# Refining a nanobody against a TusA family sulfurtransferase

The target is a TusA family sulfurtransferase from a Calditrichota bacterium.

Target sequence: MTIVVSKCLDCRGMDVFVSILKLPAALAPLRKGEVLELLSDDPAAHLDIAAWSRLTGYKLLDIYAREDFTRFFIQK

Starting nanobody, numbered sequentially: QVQLQESGGGLVQAGGSLRLSCVASGRTESINDMVWFRQAPGKERKFVAAILGESTFYAESVKGRFTISRDNAKNTVHLQMNSLKPEDTAVYYCHSRDESTREHYWGKGTQVTVSS

Predicted structure:
């Protein structure tokens, strides 16, 4: 299975709260069904991105880990 | 500064259960989360379950079958895996990140093999 990413928002080095503030603007130009990749190394990201996904209705498709950051795949 | 060690893996038939443990040692005062990932051969490490404080989160493919829990007295997180499927076969890694230093810690992994 291949996820086609339309945009990457790199938030490494940021608190997840800052990442959440940036998400609406990053998602705005995407069409329904398109995928944003979010990069984050904040330990709170799993909790807060998941909560944000449920609140807004944007689907959190998958989460993958690299050695020092996490990739979140968010569908508009 | 922090070491993570997984245990509890093994060979089990489909439909069976395993309980994984991840023990944190060293300077654990700034460790507030524990995340389980799994990696099949040739694949990227994929999220399974996370516990942050009292909150828990699960990948859709394991919801209702896996339960993550914490024993703060032992600096230990458990992953109870029920109704196992061959698709759950992977090396399971625990991961944590120090809130103050932003350093990432990984365990060495424990193999889970589910036969049909």

All structures and effects here are computed, not measured, with each effect coming from a comparison of predicted interfaces.

## S55Q and H104A

Problem: Binder S55 grazes target L47, while binder H104 lies against target D68 and hydrogen-bonds to its backbone. With S55Q and H104A, which way does predicted binding move?

Solution: Downward, with no reliable pose. Alanine cannot make histidine's hydrogen bond, which may matter here. The starting design remains the incumbent, the best so far.

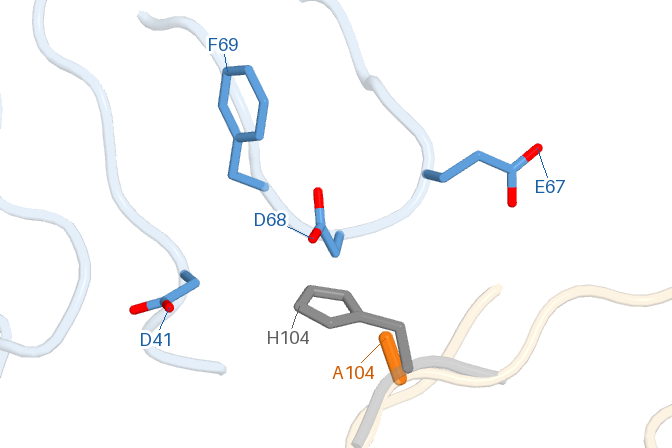
H104A overlaid on the incumbent's pose near target D41, E67, D68 and F69, with the old side chain gray, the new one orange and target residues blue. Here and below, any dashes link polar atoms that lie close in one sampled model; the description keeps to bonds found in a majority of the models.

## N32Y and Y58F

Problem: Neither binder N32 nor Y58 consistently touches the target. How do N32Y and Y58F change predicted affinity?

Solution: They probably lower it. The variant cannot be placed confidently, and the contacts do not explain why.

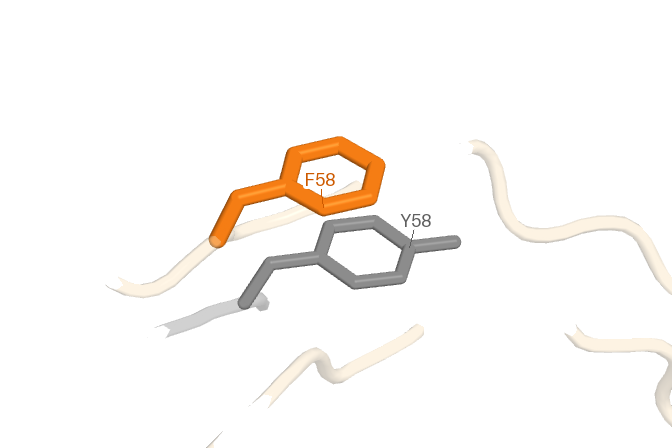
Y58F, with no target residue close enough to draw.

## D33F and S55V

Problem: Binder D33 just brushes target P43, as S55 does target L47. Do D33F and S55V make a stronger or weaker predicted binder?

Solution: Neither; it seems equivalent, so the incumbent stays. F33 packs against target P43, H46 and L47, V55 remains peripheral, and binder L52 loses target A44. Extra hydrophobic contact need not bring a net gain.

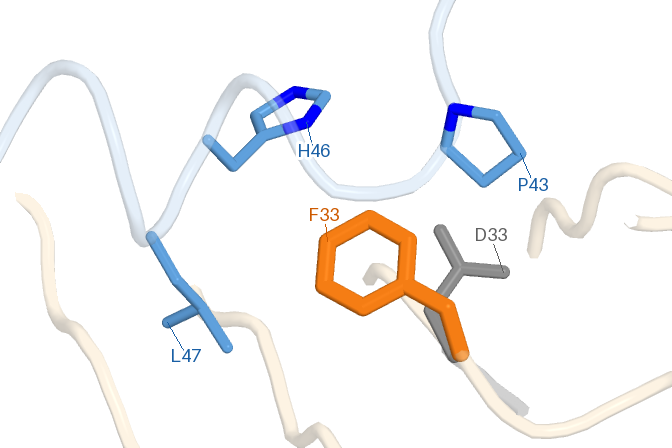
D33F beside target P43, H46 and L47.

## L52V and F57Y

Problem: Binder L52 rests on target A44 and L47, and F57 on target H46, L47 and A50. Which way does predicted binding move with L52V and F57Y?

Solution: It barely moves, and neither change is kept. V52 retains only target L47, and Y57 only target A50. This pose apparently tolerates a shorter aliphatic side chain alongside a different aromatic ring.

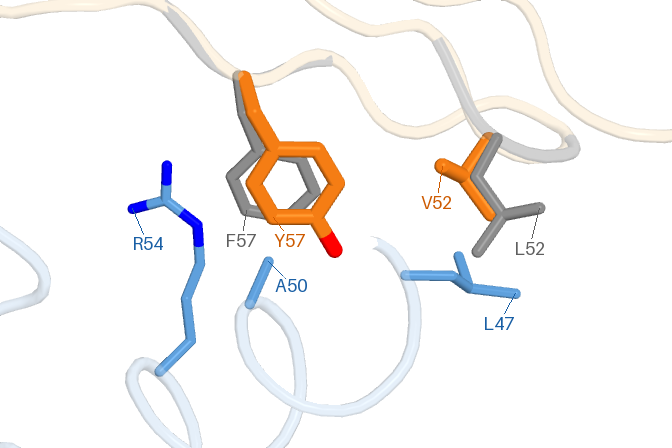
L52V and F57Y near target L47, A50 and R54, with the old binder overlaid on the new pose.

## V35S and E54D

Problem: Binder V35 packs against target H46, while E54 has no steady contact. How do V35S and E54D change predicted affinity?

Solution: They probably raise it, and this variant becomes the incumbent. S35 hydrogen-bonds to target H46, plausibly because a small hydroxyl suits that polar ring, while D54 stays uninvolved. The pose also shifts: binder F37 reaches target H46, T56 gains a backbone hydrogen bond to target R54, and L52 loses its packing. Neither change can be credited alone.

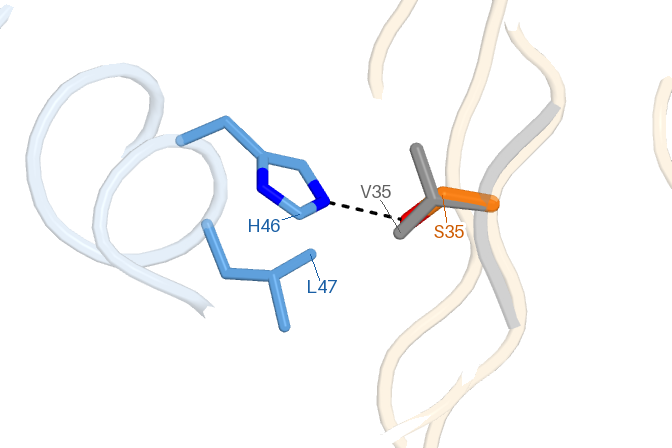
V35S near target H46 and L47, with the old binder overlaid on the new pose.

## S35V and R97L

Problem: Binder S35 hydrogen-bonds to target H46, and R97 now rests on target A44. Do S35V and R97L make a stronger or weaker candidate?

Solution: Much weaker, the prediction suggests, and no convincing pose emerges. The changes remove a hydroxyl and a positive charge near target D42, and either loss could be responsible.

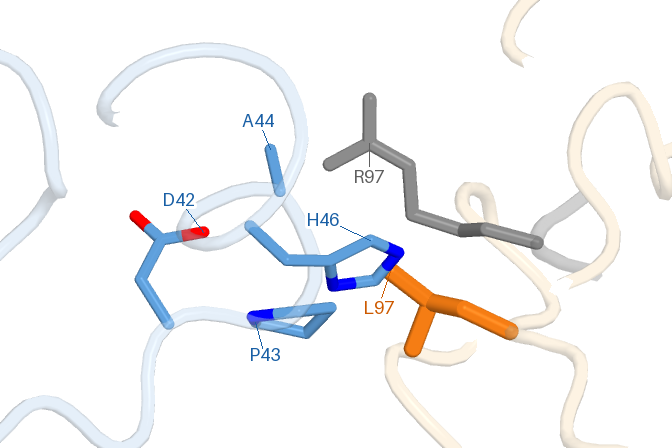
R97L near target D42, P43, A44 and H46.

## F57Q and R97Y

Problem: Binder F57 now spans target A50, A51 and R54, while R97 touches target A44. Which way does predicted binding move with F57Q and R97Y?

Solution: Sharply downward, leaving the pose uncertain. Polar glutamine is probably a poor cover for two helix alanines, and tyrosine lacks arginine's charge.

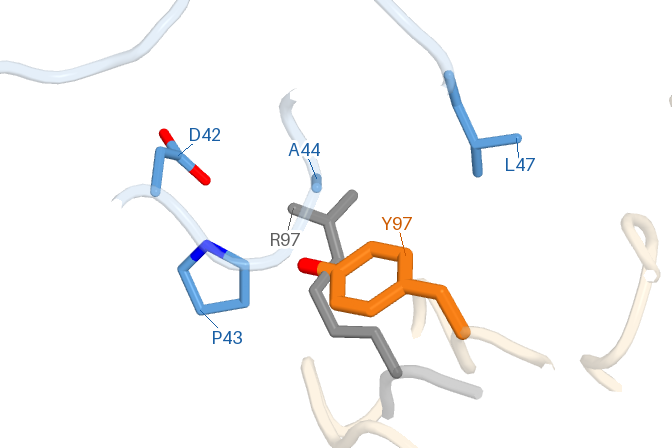
R97Y near target D42, P43, A44 and L47.

## S35T and F57L

Problem: Binder S35 bonds to and packs against target H46, and F57 covers target A50, A51 and R54. How do S35T and F57L change predicted affinity?

Solution: They probably lower it. T35 keeps the hydrogen bond, but L57 reaches only target A50. Binder F47 also loses target H46, and T56 its bond to target R54. Leucine may be too small for this patch.

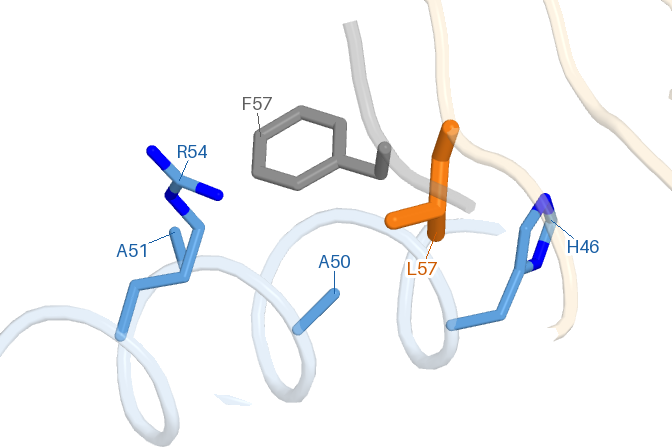
F57L near target H46, A50, A51 and R54.

## A50V and F57L

Problem: Binder A50 lightly touches target L47, and F57 lies along target A50, A51 and R54. Do A50V and F57L make a stronger or weaker candidate?

Solution: Far weaker, by prediction, with no dependable pose. Valine may crowd target L47, compounding the loss of the aromatic ring.

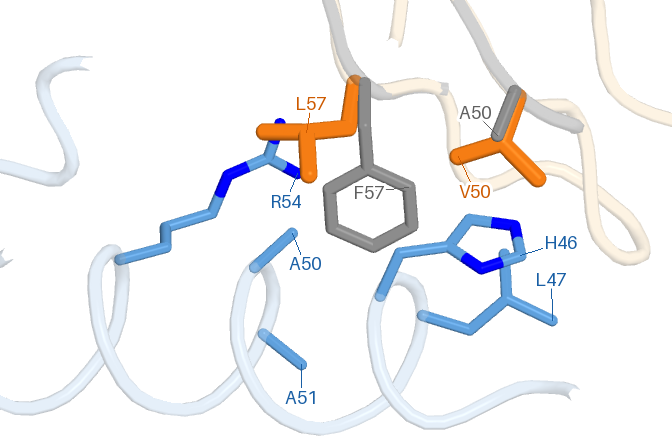
A50V and F57L overlaid on the incumbent's pose, near target H46, L47, A50, A51 and R54.

## S55Q and H104A in the shifted pose

Problem: Binder S55 now has no steady contact, and H104 packs against target P43. Which way does predicted binding move with S55Q and H104A?

Solution: Strongly upward, giving a new incumbent. Q55 only skims target R54, and A104 target P43, so the contacts explain little. The same pair hurt the starting design, where H104 bonded to target D68. With that role gone, a smaller residue may fit better: a change's effect can depend on its background.

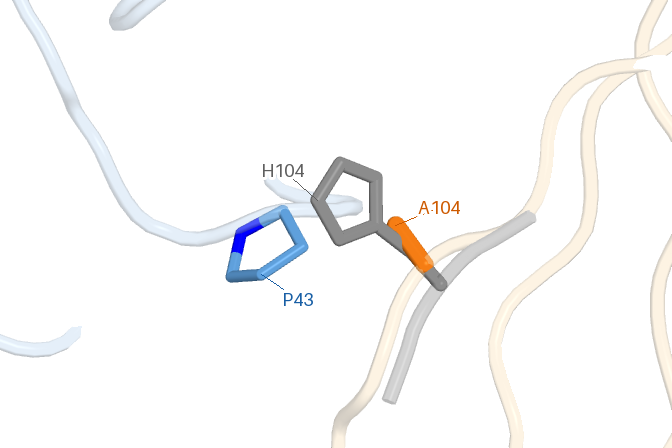
H104A beside target P43.

## S35V and A104Y

Problem: Binder S35 hydrogen-bonds to target H46, and A104 grazes target P43. How do S35V and A104Y change predicted affinity?

Solution: They probably lower it greatly, and the binder has no settled placement. Valine forfeits the hydrogen bond, while tyrosine may crowd the target's P43 loop.

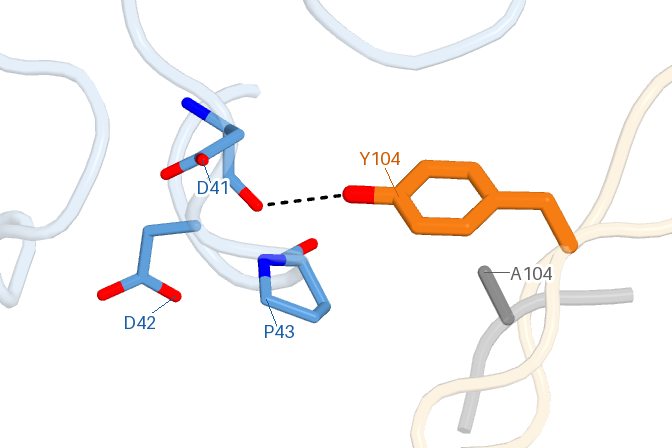
A104Y near target D41, D42 and P43.

## M34T and E99D

Problem: Binder M34 and E99 both lack steady target contacts. Do M34T and E99D make a stronger or weaker candidate?

Solution: Much stronger, the prediction suggests, and this variant becomes the incumbent. Neither new residue engages the target, so the effect is presumably indirect, perhaps through loop shape. Binder Q55 gains a hydrogen bond to target R54, H95 packs against target H46, and R97 reaches target L47 while giving up a salt bridge to target D42.

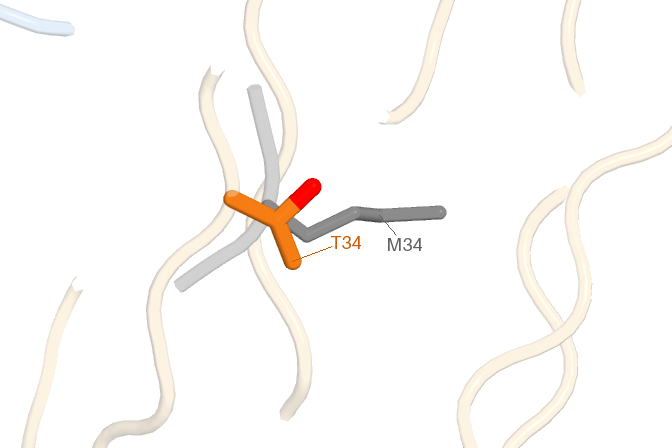
M34T, with no target residue close enough to draw.

## S100L and A104R

Problem: Binder S100 has no consistent partner, and A104 now rests on target P43. Which way does predicted binding move with S100L and A104R?

Solution: Steeply downward. L100 makes no steady contact, while R104 touches target A44 and forms a salt bridge with target D48, but in a different pose. Binder R97 and R102 already pair with target D48 in the incumbent, so a third arginine may disrupt more than it adds.

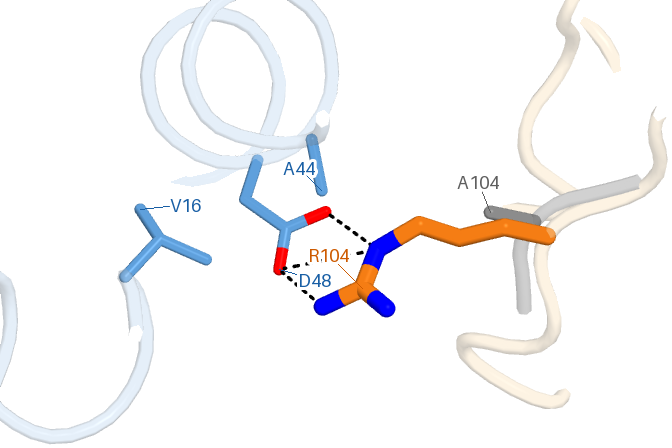
A104R near target V16, A44 and D48, with the old binder overlaid on the new pose.

## L52G and F57W

Problem: Binder L52 again packs against target L47, and F57 covers target A50, A51 and R54. How do L52G and F57W change predicted affinity?

Solution: They probably lower it. G52 loses its contact, while W57 keeps target A50 and R54 and trades A51 for L47. The larger ring may fit less well, or glycine may loosen the loop.

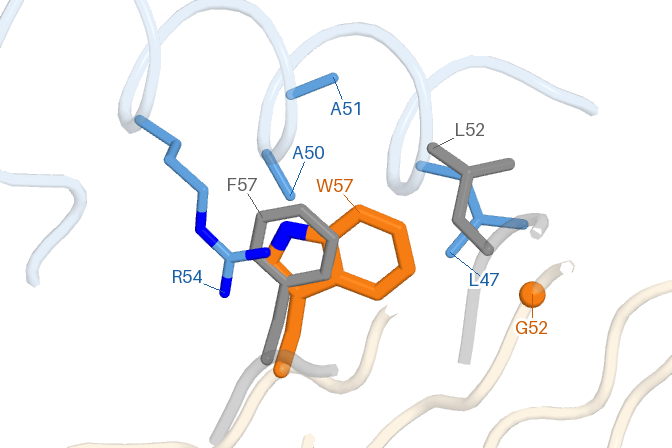
L52G and F57W near target L47, A50, A51 and R54.

## H95L and A104I

Problem: Binder H95 hydrogen-bonds to the backbone of target P43 and touches target A44 and H46, while A104 rests on target P43. Do H95L and A104I make a stronger or weaker candidate?

Solution: Far weaker, by prediction. L95 keeps only target H46, and I104 packs against target P43 and A44. Added hydrophobic bulk apparently cannot replace histidine's bond to the loop.

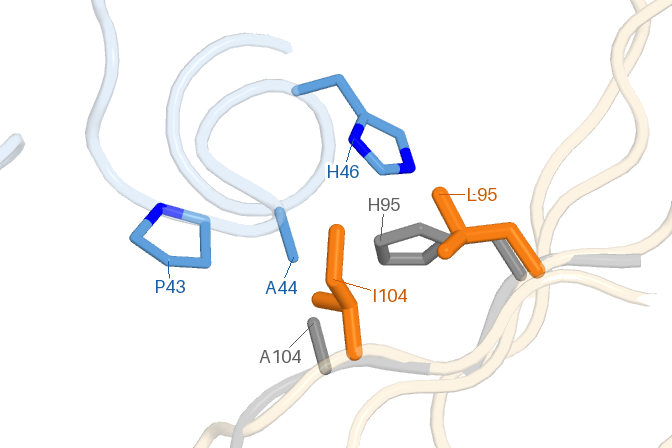
H95L and A104I near target P43, A44 and H46.

## T56I and R97P

Problem: Binder T56 makes a backbone hydrogen bond with target R54. Binder R97 lies on target A44 and L47 and forms a salt bridge with target D48. Which way does predicted binding move with T56I and R97P?

Solution: Sharply downward. I56 keeps the backbone bond and P97 the packing, but both salt bridges to target D48 vanish as binder R102 switches to target D42. Lost charge pairing is a likely cause, although proline may also distort the loop.

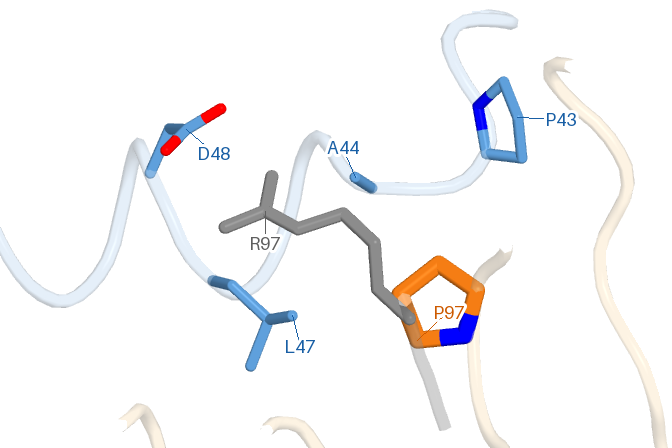
R97P near target P43, A44, L47 and D48.

## S35W and A104I

Problem: Binder S35 hydrogen-bonds to target H46, and A104 sits against target P43. How do S35W and A104I change predicted affinity?

Solution: They probably reduce it greatly, and no trustworthy pose is found. Tryptophan is likely too bulky beside target H46, though isoleucine may share the blame.

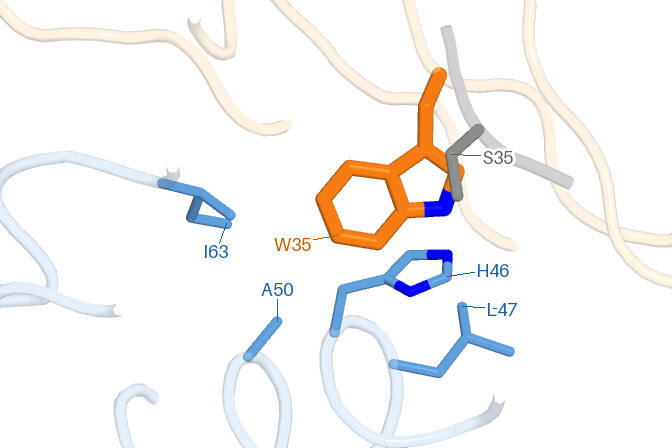
S35W near target H46, L47, A50 and I63.

## S35T and F57L on the current incumbent

Problem: Binder S35 still bonds to target H46, and F57 still spans target A50, A51 and R54. Do S35T and F57L make a stronger or weaker candidate here?

Solution: Much weaker, the prediction suggests. T35 preserves the hydrogen bond, but L57 again holds only target A50. Binder F47 loses target H46, and R102 its salt bridge to target D48. Reduced helix coverage is a plausible cause, though threonine's extra methyl may contribute.

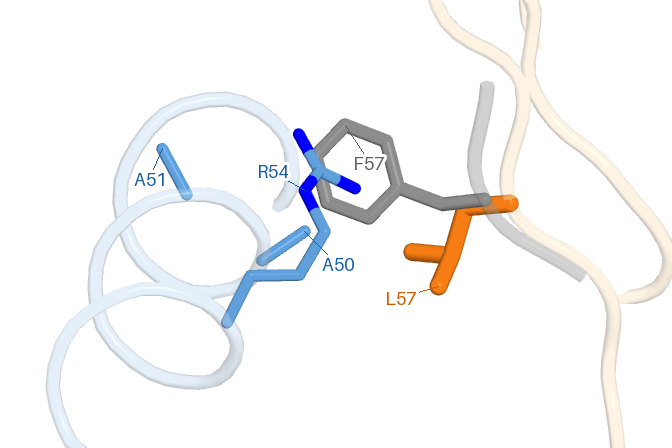
F57L near target A50, A51 and R54.

## What this target wants

The best design carries M34T, V35S, E54D, S55Q, E99D and H104A. It is predicted to bind far better than the start, with a confidently modelled interface.

Final nanobody: QVQLQESGGGLVQAGGSLRLSCVASGRTESINDTSWFRQAPGKERKFVAAILGDQTFYAESVKGRFTISRDNAKNTVHLQMNSLKPEDTAVYYCHSRDDSTREAYWGKGTQVTVSS

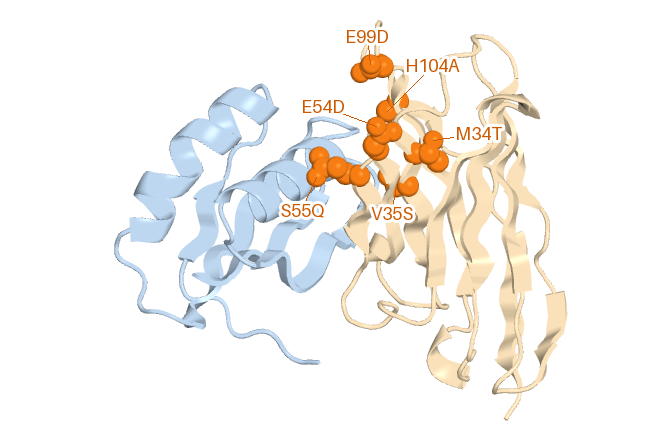
The final complex, with the target pale blue, the binder pale orange and side chains that differ from the start shown as orange spheres.

The predictions favor an intact framework contact with the target's strand, though no variant changes these residues. Binder R45 and F47 pair backbone to backbone with target A65 and I63, and binder F37 and W106 add aromatic packing. Binder E44 forms salt bridges with target R66 and R71, and binder K46 with target D62.

Along the target's helix, they favor a small hydroxyl at binder 35 for target H46, phenylalanine at 57 across target A50, A51 and R54, and an aliphatic side chain at 52 against target L47. Binder Q55 and the backbone at 56 supply hydrogen bonds to target R54. In CDR3, they favor histidine at 95 for the backbone of target P43, arginines at 97 and 102 for target D48, and, in the final pose, alanine at 104.

Since changes always come in pairs, individual preferences remain inferences. In the later designs, the predictions argue against bulk at binder 35 or 104, a nonaromatic residue at 57, and removing the polar or charged groups at 95 and 97.